# Side-chain swaps in a nanobody against an MBG domain-containing protein

The surface covered by the nanobody consisted mostly of loops, bordered by a short helical segment and a few strand residues. It belonged to an MBG domain-containing protein from Verrucomicrobiota. All structures and binding outcomes described here were computed, and none was measured.

Target sequence: MKYVLGLLLWSHTAFAGLTLSLNPVAQPVSAGAEALFSGTLTNTSATDRLFLNDVMATFTADPQGDTALSSNAFFGNVPGILLPGETYDGPLFRISLSGISPAANYSGTITLQGGADITAGTDLASTSFTLLATPVDQWRHASFGDDAGSALAADDADWDHDGTPNLLEYALALNALVPDSQGLPAPTLLNNYLTLSYVPSAADVQYTIESSSNLLQWGTTDVEAVSIANPLPPNRLTFRYRNAVSPWGKAFLRLKVVRMGAGL

Starting nanobody: EVQLVESGGGLVQAGGSLGLSCSASGLTFDVLEDGWYRQAPGKQREFVARINLVGKTYYADTVKGRFTISRDNAKNTVYLQMNSLKPEDTAVYYCSSVTDDGERYWGQGTLVTVSS

Predicted structure:
Amino acid sequence: MKYVLGLLLWSHTAFAGLTLSLNPVAQPVSAGAEALFSGTLTNTSATDRLFLNDVMATFTADPQGDTALSSNAFFGNVPGILLPGETYDGPLFRISLSGISPAANYSGTITLQGGADITAGTDLASTSFTLLATPVDQWRHASFGDDAGSALAADDADWDHDGTPNLLEYALALNALVPDSQGLPAPTLLNNYLTLSYVPSAADVQYTIESSSNLLQWGTTDVEAVSIANPLPPNRLTFRYRNAVSPWGKAFLRLKVVRMGAGL
Amino acid sequence: EVQLVESGGGLVQAGGSLGLSCSASGLTFDVLEDGWYRQAPGKQREFVARINLVGKTYYADTVKGRFTISRDNAKNTVYLQMNSLKPEDTAVYYCSSVTDDGERYWGQGTLVTVSS
Repeated sequence: MKYVLGLLLWSHTAFAGLTLSLNPVAQPVSAGAEALFSGTLTNTSATDRLFLNDVMATFTADPQGDTALSSNAFFGNVPGILLPGETYDGPLFRISLSGISPAANYSGTITLQGGADITAGTDLASTSFTLLATPVDQWRHASFGDDAGSALAADDADWDHDGTPNLLEYALALNALVPDSQGLPAPTLLNNYLTLSYVPSAADVQYTIESSSNLLQWGTTDVEAVSIANPLPPNRLTFRYRNAVSPWGKAFLRLKVVRMGAGL
Repeated sequence: EVQLVESGGGLVQAGGSLGLSCSASGLTFDVLEDGWYRQAPGKQREFVARINLVGKTYYADTVKGRFTISRDNAKNTVYLQMNSLKPEDTAVYYCSSVTDDGERYWGQGTLVTVSS
């Protein structure tokens, strides 16, 4: 009988017809922040609709319960049903970190659950994701060890009591464990212009030279880049106040450093 | 022929309220899920709210607490009550229905403009 096979093909509820991919598969995350993972879901079945009923995450290690799946992105974005051949592309889930920032990358697994109806709980698709330790957080753990979560290790704190915040020491490749102000940029005069140079040693922070006439209002409007022939080291950047110094004016320059956002 | 028709769109001031309706005609199969989506100029269509066949509701984070989806099965009509509207809610709003015969239907869209 040529037609018995149709029932067997149609009734296979464990047949995996869902593909799941993340883009990107890896996200930086810091303590107190969330990483949003986005990607693509496709129902590749020619015939079967899929109810997308739940989502769960597991982690390689979480010794203090610092990570959590937020399923609000899943239920707040993903349709409840994918028909044959349908694709969803967009936000899928969030992972939050409530403890100290990770010293190294975590891996986790995200699993979508559902099946043939609204009550189904079969694992439909799983894929791995990565929480990236940012270079600044890796540096913090390398510098401070077990104390990396302490108040003295914070970005705006001064671990070695040399007047330089920890984030600025990272950004300029200074040693946070030793009082060391020799590497700090200081304004100088070059051809009668107030000038400030620095070496951008980190890719995960933003460097900005700002000017002020009164130490109260800071901005970039009166700051301009200066070309220096054969800078030492070659990546040294130089900026100046737009106007030459005068006995009737006041000008100040500073280097501002902030972390780049979670999306880099 | 199944048709979904949105109504209730228009201009409203920030902080105001607006109710959208989506009337379905020509349905011959049960509705498994109804939803509202929106698309602002230059942006991708995004999810707003959905209600499944057992009446459970789901909302995008950006509208949770301000918007309410509901359904009147006797009228084959899905509603979206929008309160505390913000300029960011300005978009064309589309309703969608998934039916038991494996079809997804979309309405034509209704424009909501929220002025500051």

Residues are numbered sequentially along each chain, not by an antibody scheme. Each step altered the nanobody in the working design, meaning the best design up to that point, and was compared with it.

## Glu33 to Asp

Under Glu33 to Asp, predicted affinity fell sharply. Glu33, in CDR1, had hydrogen-bonded to the backbone of target Gly80, whereas Asp made no lasting contact. The nanobody shifted, gaining contacts with target Phe51 and Gly76 but losing packing against target Arg49, Asn77 and Ile81. Asp keeps the charge but is one carbon shorter, so reach probably mattered.

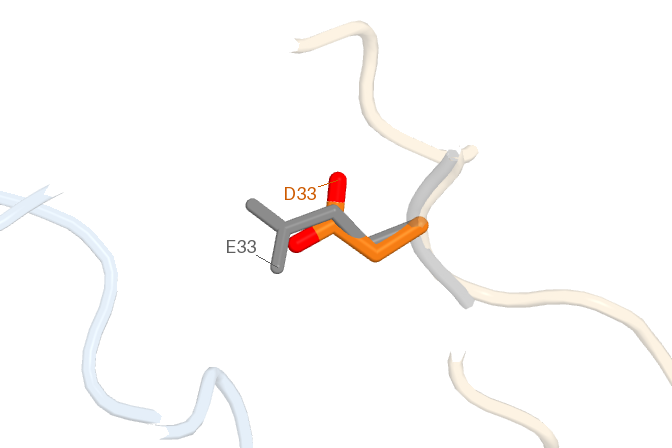
Glu33 to Asp, with the old binder laid onto the new pose, the old side chain gray and the new one orange; no target residue (blue in the close-ups) is near enough to be drawn. The close-ups each come from a single predicted structure, whose polar contacts are dashed; some don't hold up in repeat predictions, and the text doesn't count them.

## Arg50 to Pro and Leu53 to Tyr

Judged against the working design, Arg50 to Pro with Leu53 to Tyr conferred much weaker predicted binding. In CDR2, Arg50 had hydrogen-bonded to the backbone of target Val78 and rested against Pro79, while Leu53 grazed target Phe51 and Ile118. The variant could not be placed reliably. Proline cannot donate that hydrogen bond and may distort the backbone, but the two swaps were not separated.

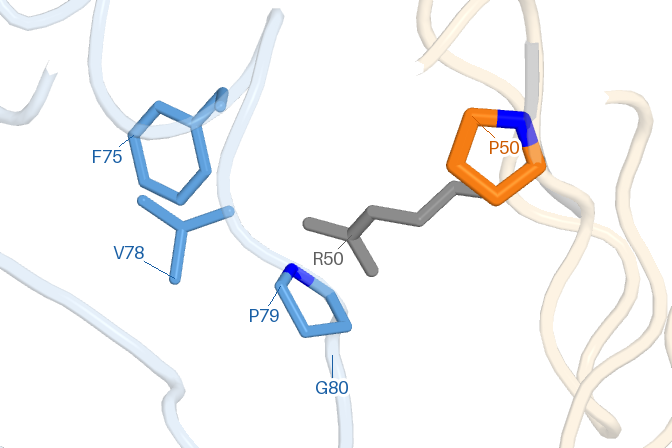
Arg50 to Pro, laid onto the earlier pose, with target Phe75, Val78, Pro79 and Gly80.

## Leu32 to Val and Leu53 to Tyr

All told, the variant with Leu32 to Val and Leu53 to Tyr was predicted to bind far more weakly. Leu32, in CDR1, had lain against target Arg49 and Ile81, and no dependable pose emerged after the swaps. The shorter Val may have fallen short of these partners, or Tyr may have crowded the spot beside target Phe51 and Ile118.

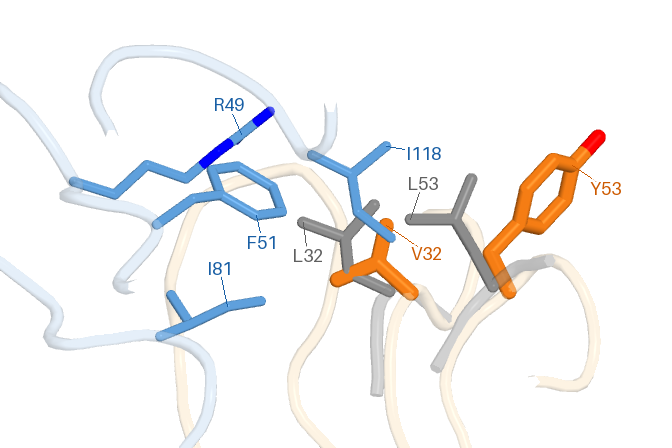
Leu32 to Val and Leu53 to Tyr, laid onto the earlier pose, with target Arg49, Phe51, Ile81 and Ile118.

## Val98 to Ile

With Val98 to Ile, the modelled grip on the target was much looser. Val98, in CDR3, had nestled against target Ile81 and Leu83. Ile is also hydrophobic and adds only one carbon, yet its complex was uncertain, suggesting a snug fit with little spare room.

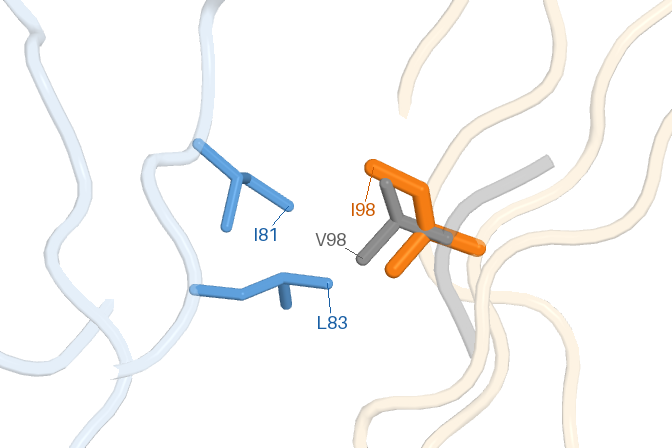
Val98 to Ile, with target Ile81 and Leu83.

## Gly102 to Thr and Arg104 to Trp

Introduced together, Gly102 to Thr and Arg104 to Trp severely impaired predicted binding. In CDR3, Gly102 had only brushed target Leu83, but Arg104 had formed a hydrogen bond to the backbone of target Ile81 and a salt bridge with Glu86. No convincing pose remained. Trp cannot form that salt bridge, although Thr may also have contributed.

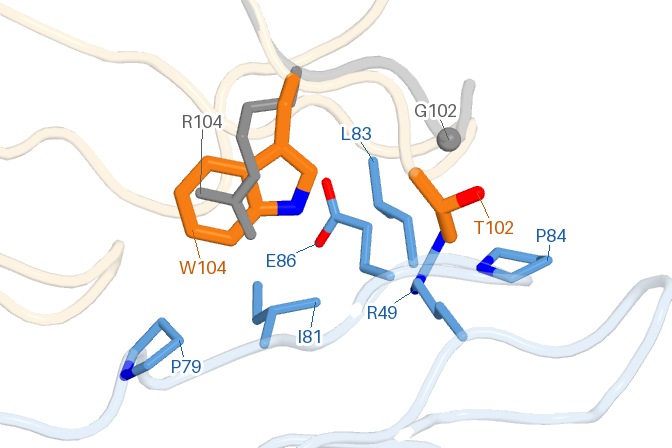
Arg104 to Trp and Gly102 to Thr, laid onto the earlier pose, with target Arg49, Pro79, Ile81, Leu83, Pro84 and Glu86.

## Arg104 to Met

Under Arg104 to Met alone, computed affinity dropped steeply, and the nanobody's position became uncertain. Met is long and flexible like Arg, but its side chain can neither pair with target Glu86 nor donate a hydrogen bond to Ile81. This position therefore appeared to need Arg's charged tip.

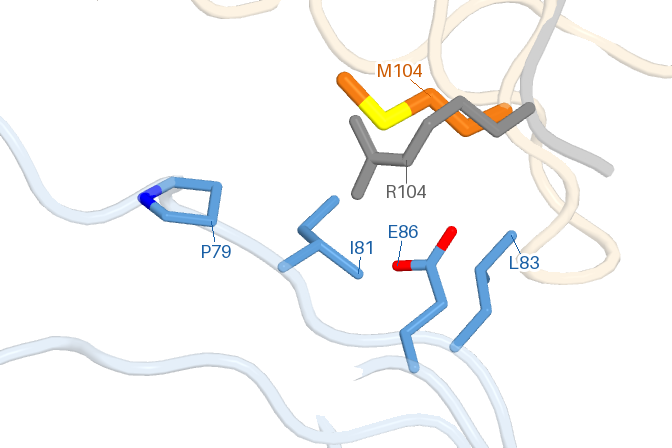
Arg104 to Met, laid onto the earlier pose, with target Pro79, Ile81, Leu83 and Glu86.

## Leu32 to Asn and Val98 to Ile

Relative to the working design, Leu32 to Asn with Val98 to Ile gave greatly diminished predicted binding. Both original residues had touched target Ile81, and the variant found no reliable placement. Polar Asn seems a poor partner for that hydrophobic residue, but Ile98 had caused a large loss alone, so Asn's effect stayed unknown.

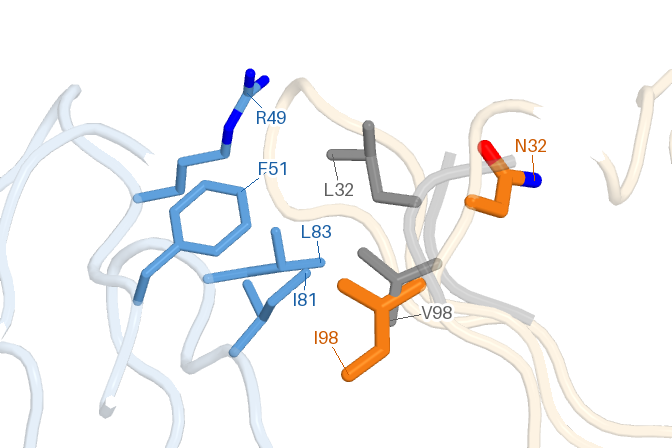
Val98 to Ile and Leu32 to Asn, laid onto the earlier pose, with target Arg49, Phe51, Ile81 and Leu83.

## Val98 to Trp

The Val98 to Trp variant was expected to bind far more weakly. Val's fit against target Ile81 and Leu83 gave way to an ill-defined complex. As with Ile, the likely difficulty was extra volume in a confined space.

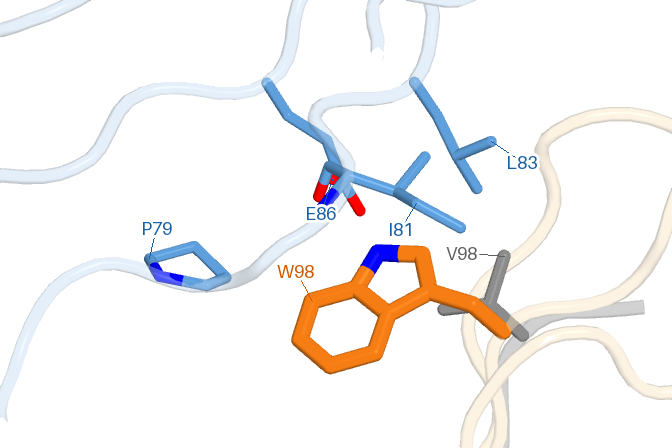
Val98 to Trp, laid onto the earlier pose, with target Pro79, Ile81, Leu83 and Glu86.

## Arg50 to Ser and Tyr59 to His

With Arg50 to Ser and Tyr59 to His, the predicted grip loosened greatly, and no trustworthy pose was found. Ser is probably too short to reach target Val78 and Pro79 as Arg had. Tyr59, in CDR2, had only skimmed target Gly76, but a contribution from His could not be excluded.

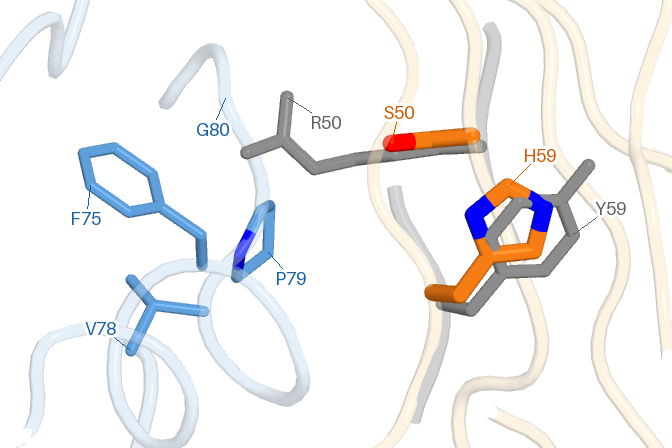
Arg50 to Ser and Tyr59 to His, with target Phe75, Val78, Pro79 and Gly80.

## Gly102 to Trp

Placed in the working design, Gly102 to Trp badly impaired modelled binding. Gly had made only glancing contact with target Leu83, and with Trp the binding mode was unresolved. The large ring may have crowded this edge of the interface or disturbed CDR3.

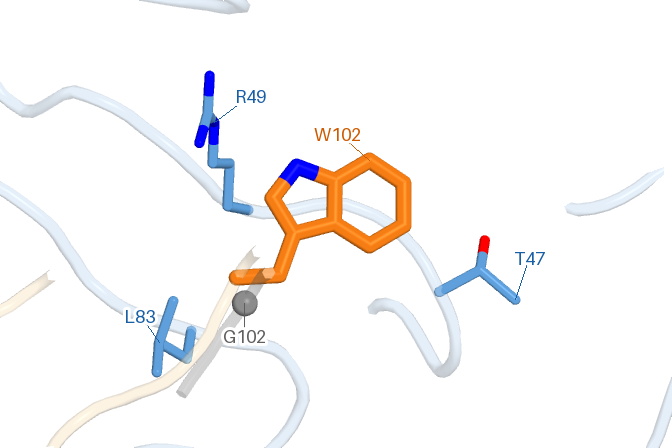
Gly102 to Trp, with target Thr47, Arg49 and Leu83.

## Tyr59 to Trp

Under Tyr59 to Trp, predicted affinity moved far downward, leaving no well-supported pose. Tyr's marginal contact with target Gly76 did not explain so large a loss. None of the swaps tried thus far was retained.

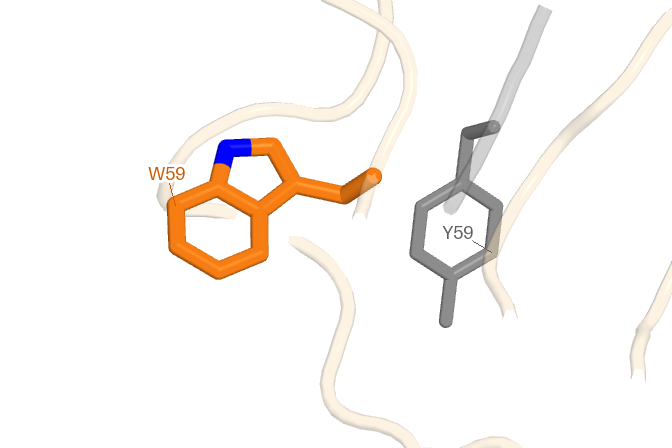
Tyr59 to Trp, with no target residue near enough to be drawn.

## Val54 to Ile and Gly55 to Asp

Judged against the working design, Val54 to Ile with Gly55 to Asp conferred improved predicted binding. Val54 had grazed target Ile118, while Gly55 and both replacements lacked persistent target contacts. The contacts thus offered no explanation, and neither CDR2 swap could be credited alone. Both entered the working design.

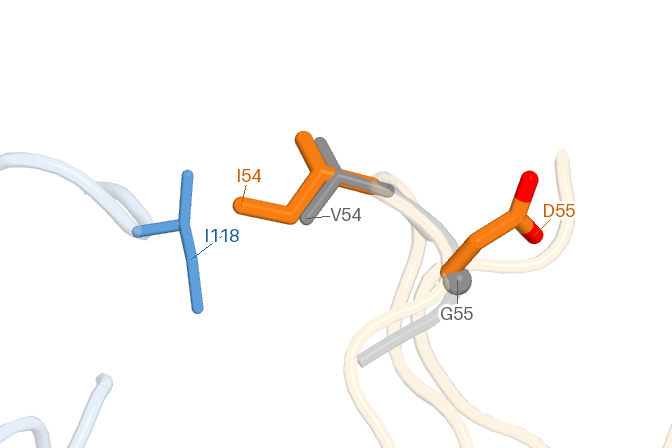
Val54 to Ile and Gly55 to Asp, with target Ile118.

## Gly102 to Asp

All told, the Gly102 to Asp variant was predicted to bind more strongly. Where Gly had merely brushed target Leu83, Asp settled against target Arg49, Leu83 and Pro84 and formed a salt bridge with Arg49. A compact acid apparently suited this positively charged edge, where bulky, neutral Trp had not. The swap was kept alongside Ile54 and Asp55.

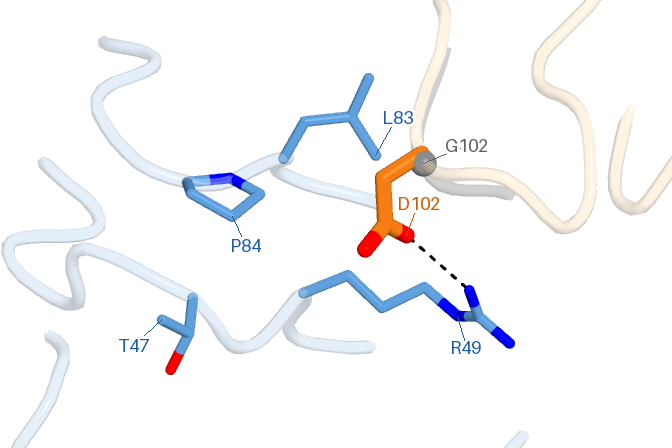
Gly102 to Asp, with target Thr47, Arg49, Leu83 and Pro84.

## Arg50 to Tyr

With Arg50 to Tyr, the computed grip was far looser than before. In this working design, Arg50 only lightly touched target Phe75, Val78, Pro79 and Gly80. Tyr leaned on Gly80, and nanobody Leu53 gained packing against target Phe51, so the contacts did not account for the loss. Arg was retained.

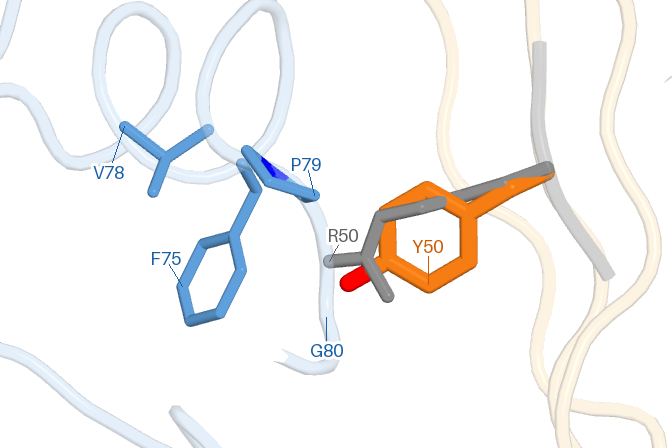
Arg50 to Tyr, with target Phe75, Val78, Pro79 and Gly80.

## The resulting design

The best design combined Val54 to Ile, Gly55 to Asp and Gly102 to Asp. It was predicted to bind far better than the starting nanobody, with a confidently modelled interface.

Final nanobody: EVQLVESGGGLVQAGGSLGLSCSASGLTFDVLEDGWYRQAPGKQREFVARINLIDKTYYADTVKGRFTISRDNAKNTVYLQMNSLKPEDTAVYYCSSVTDDDERYWGQGTLVTVSS

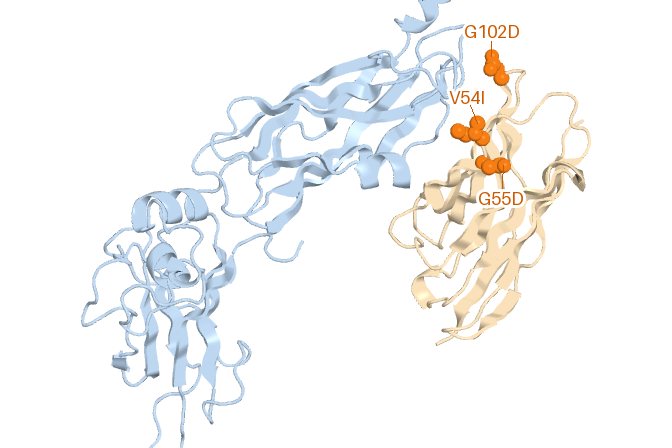
The whole final complex, with the target pale blue, the binder pale orange and the side chains that differ from the start as orange spheres.

## What this target wants from a binder

The predictions favored a closely fitted hydrophobic centre surrounded by polar anchors. At the centre, nanobody Leu32 and the small Val98 covered target Ile81, with Val98 also meeting Leu83. Around them, nanobody position 33 favored an acid long enough to reach the backbone of target Gly80, and position 104 favored Arg, which engaged target Ile81 and Glu86. Target Arg49 paired with two short acids, nanobody Asp100 and Asp102.

Nanobody Phe47 and Tyr58 laid aromatic rings against the target's helical segment, and Asp61 formed a salt bridge with target Arg94, though none of these was varied. Ile54 and Asp55 were favored as a pair, for reasons the contacts did not reveal.

The predictions argued against shortening Glu33, enlarging Val98, removing the charge of Arg104, or placing Trp at 59 or 102. Every variant that replaced Arg50 also fared much worse, even once its contacts had become faint, so light contact was no assurance that a position could be changed freely.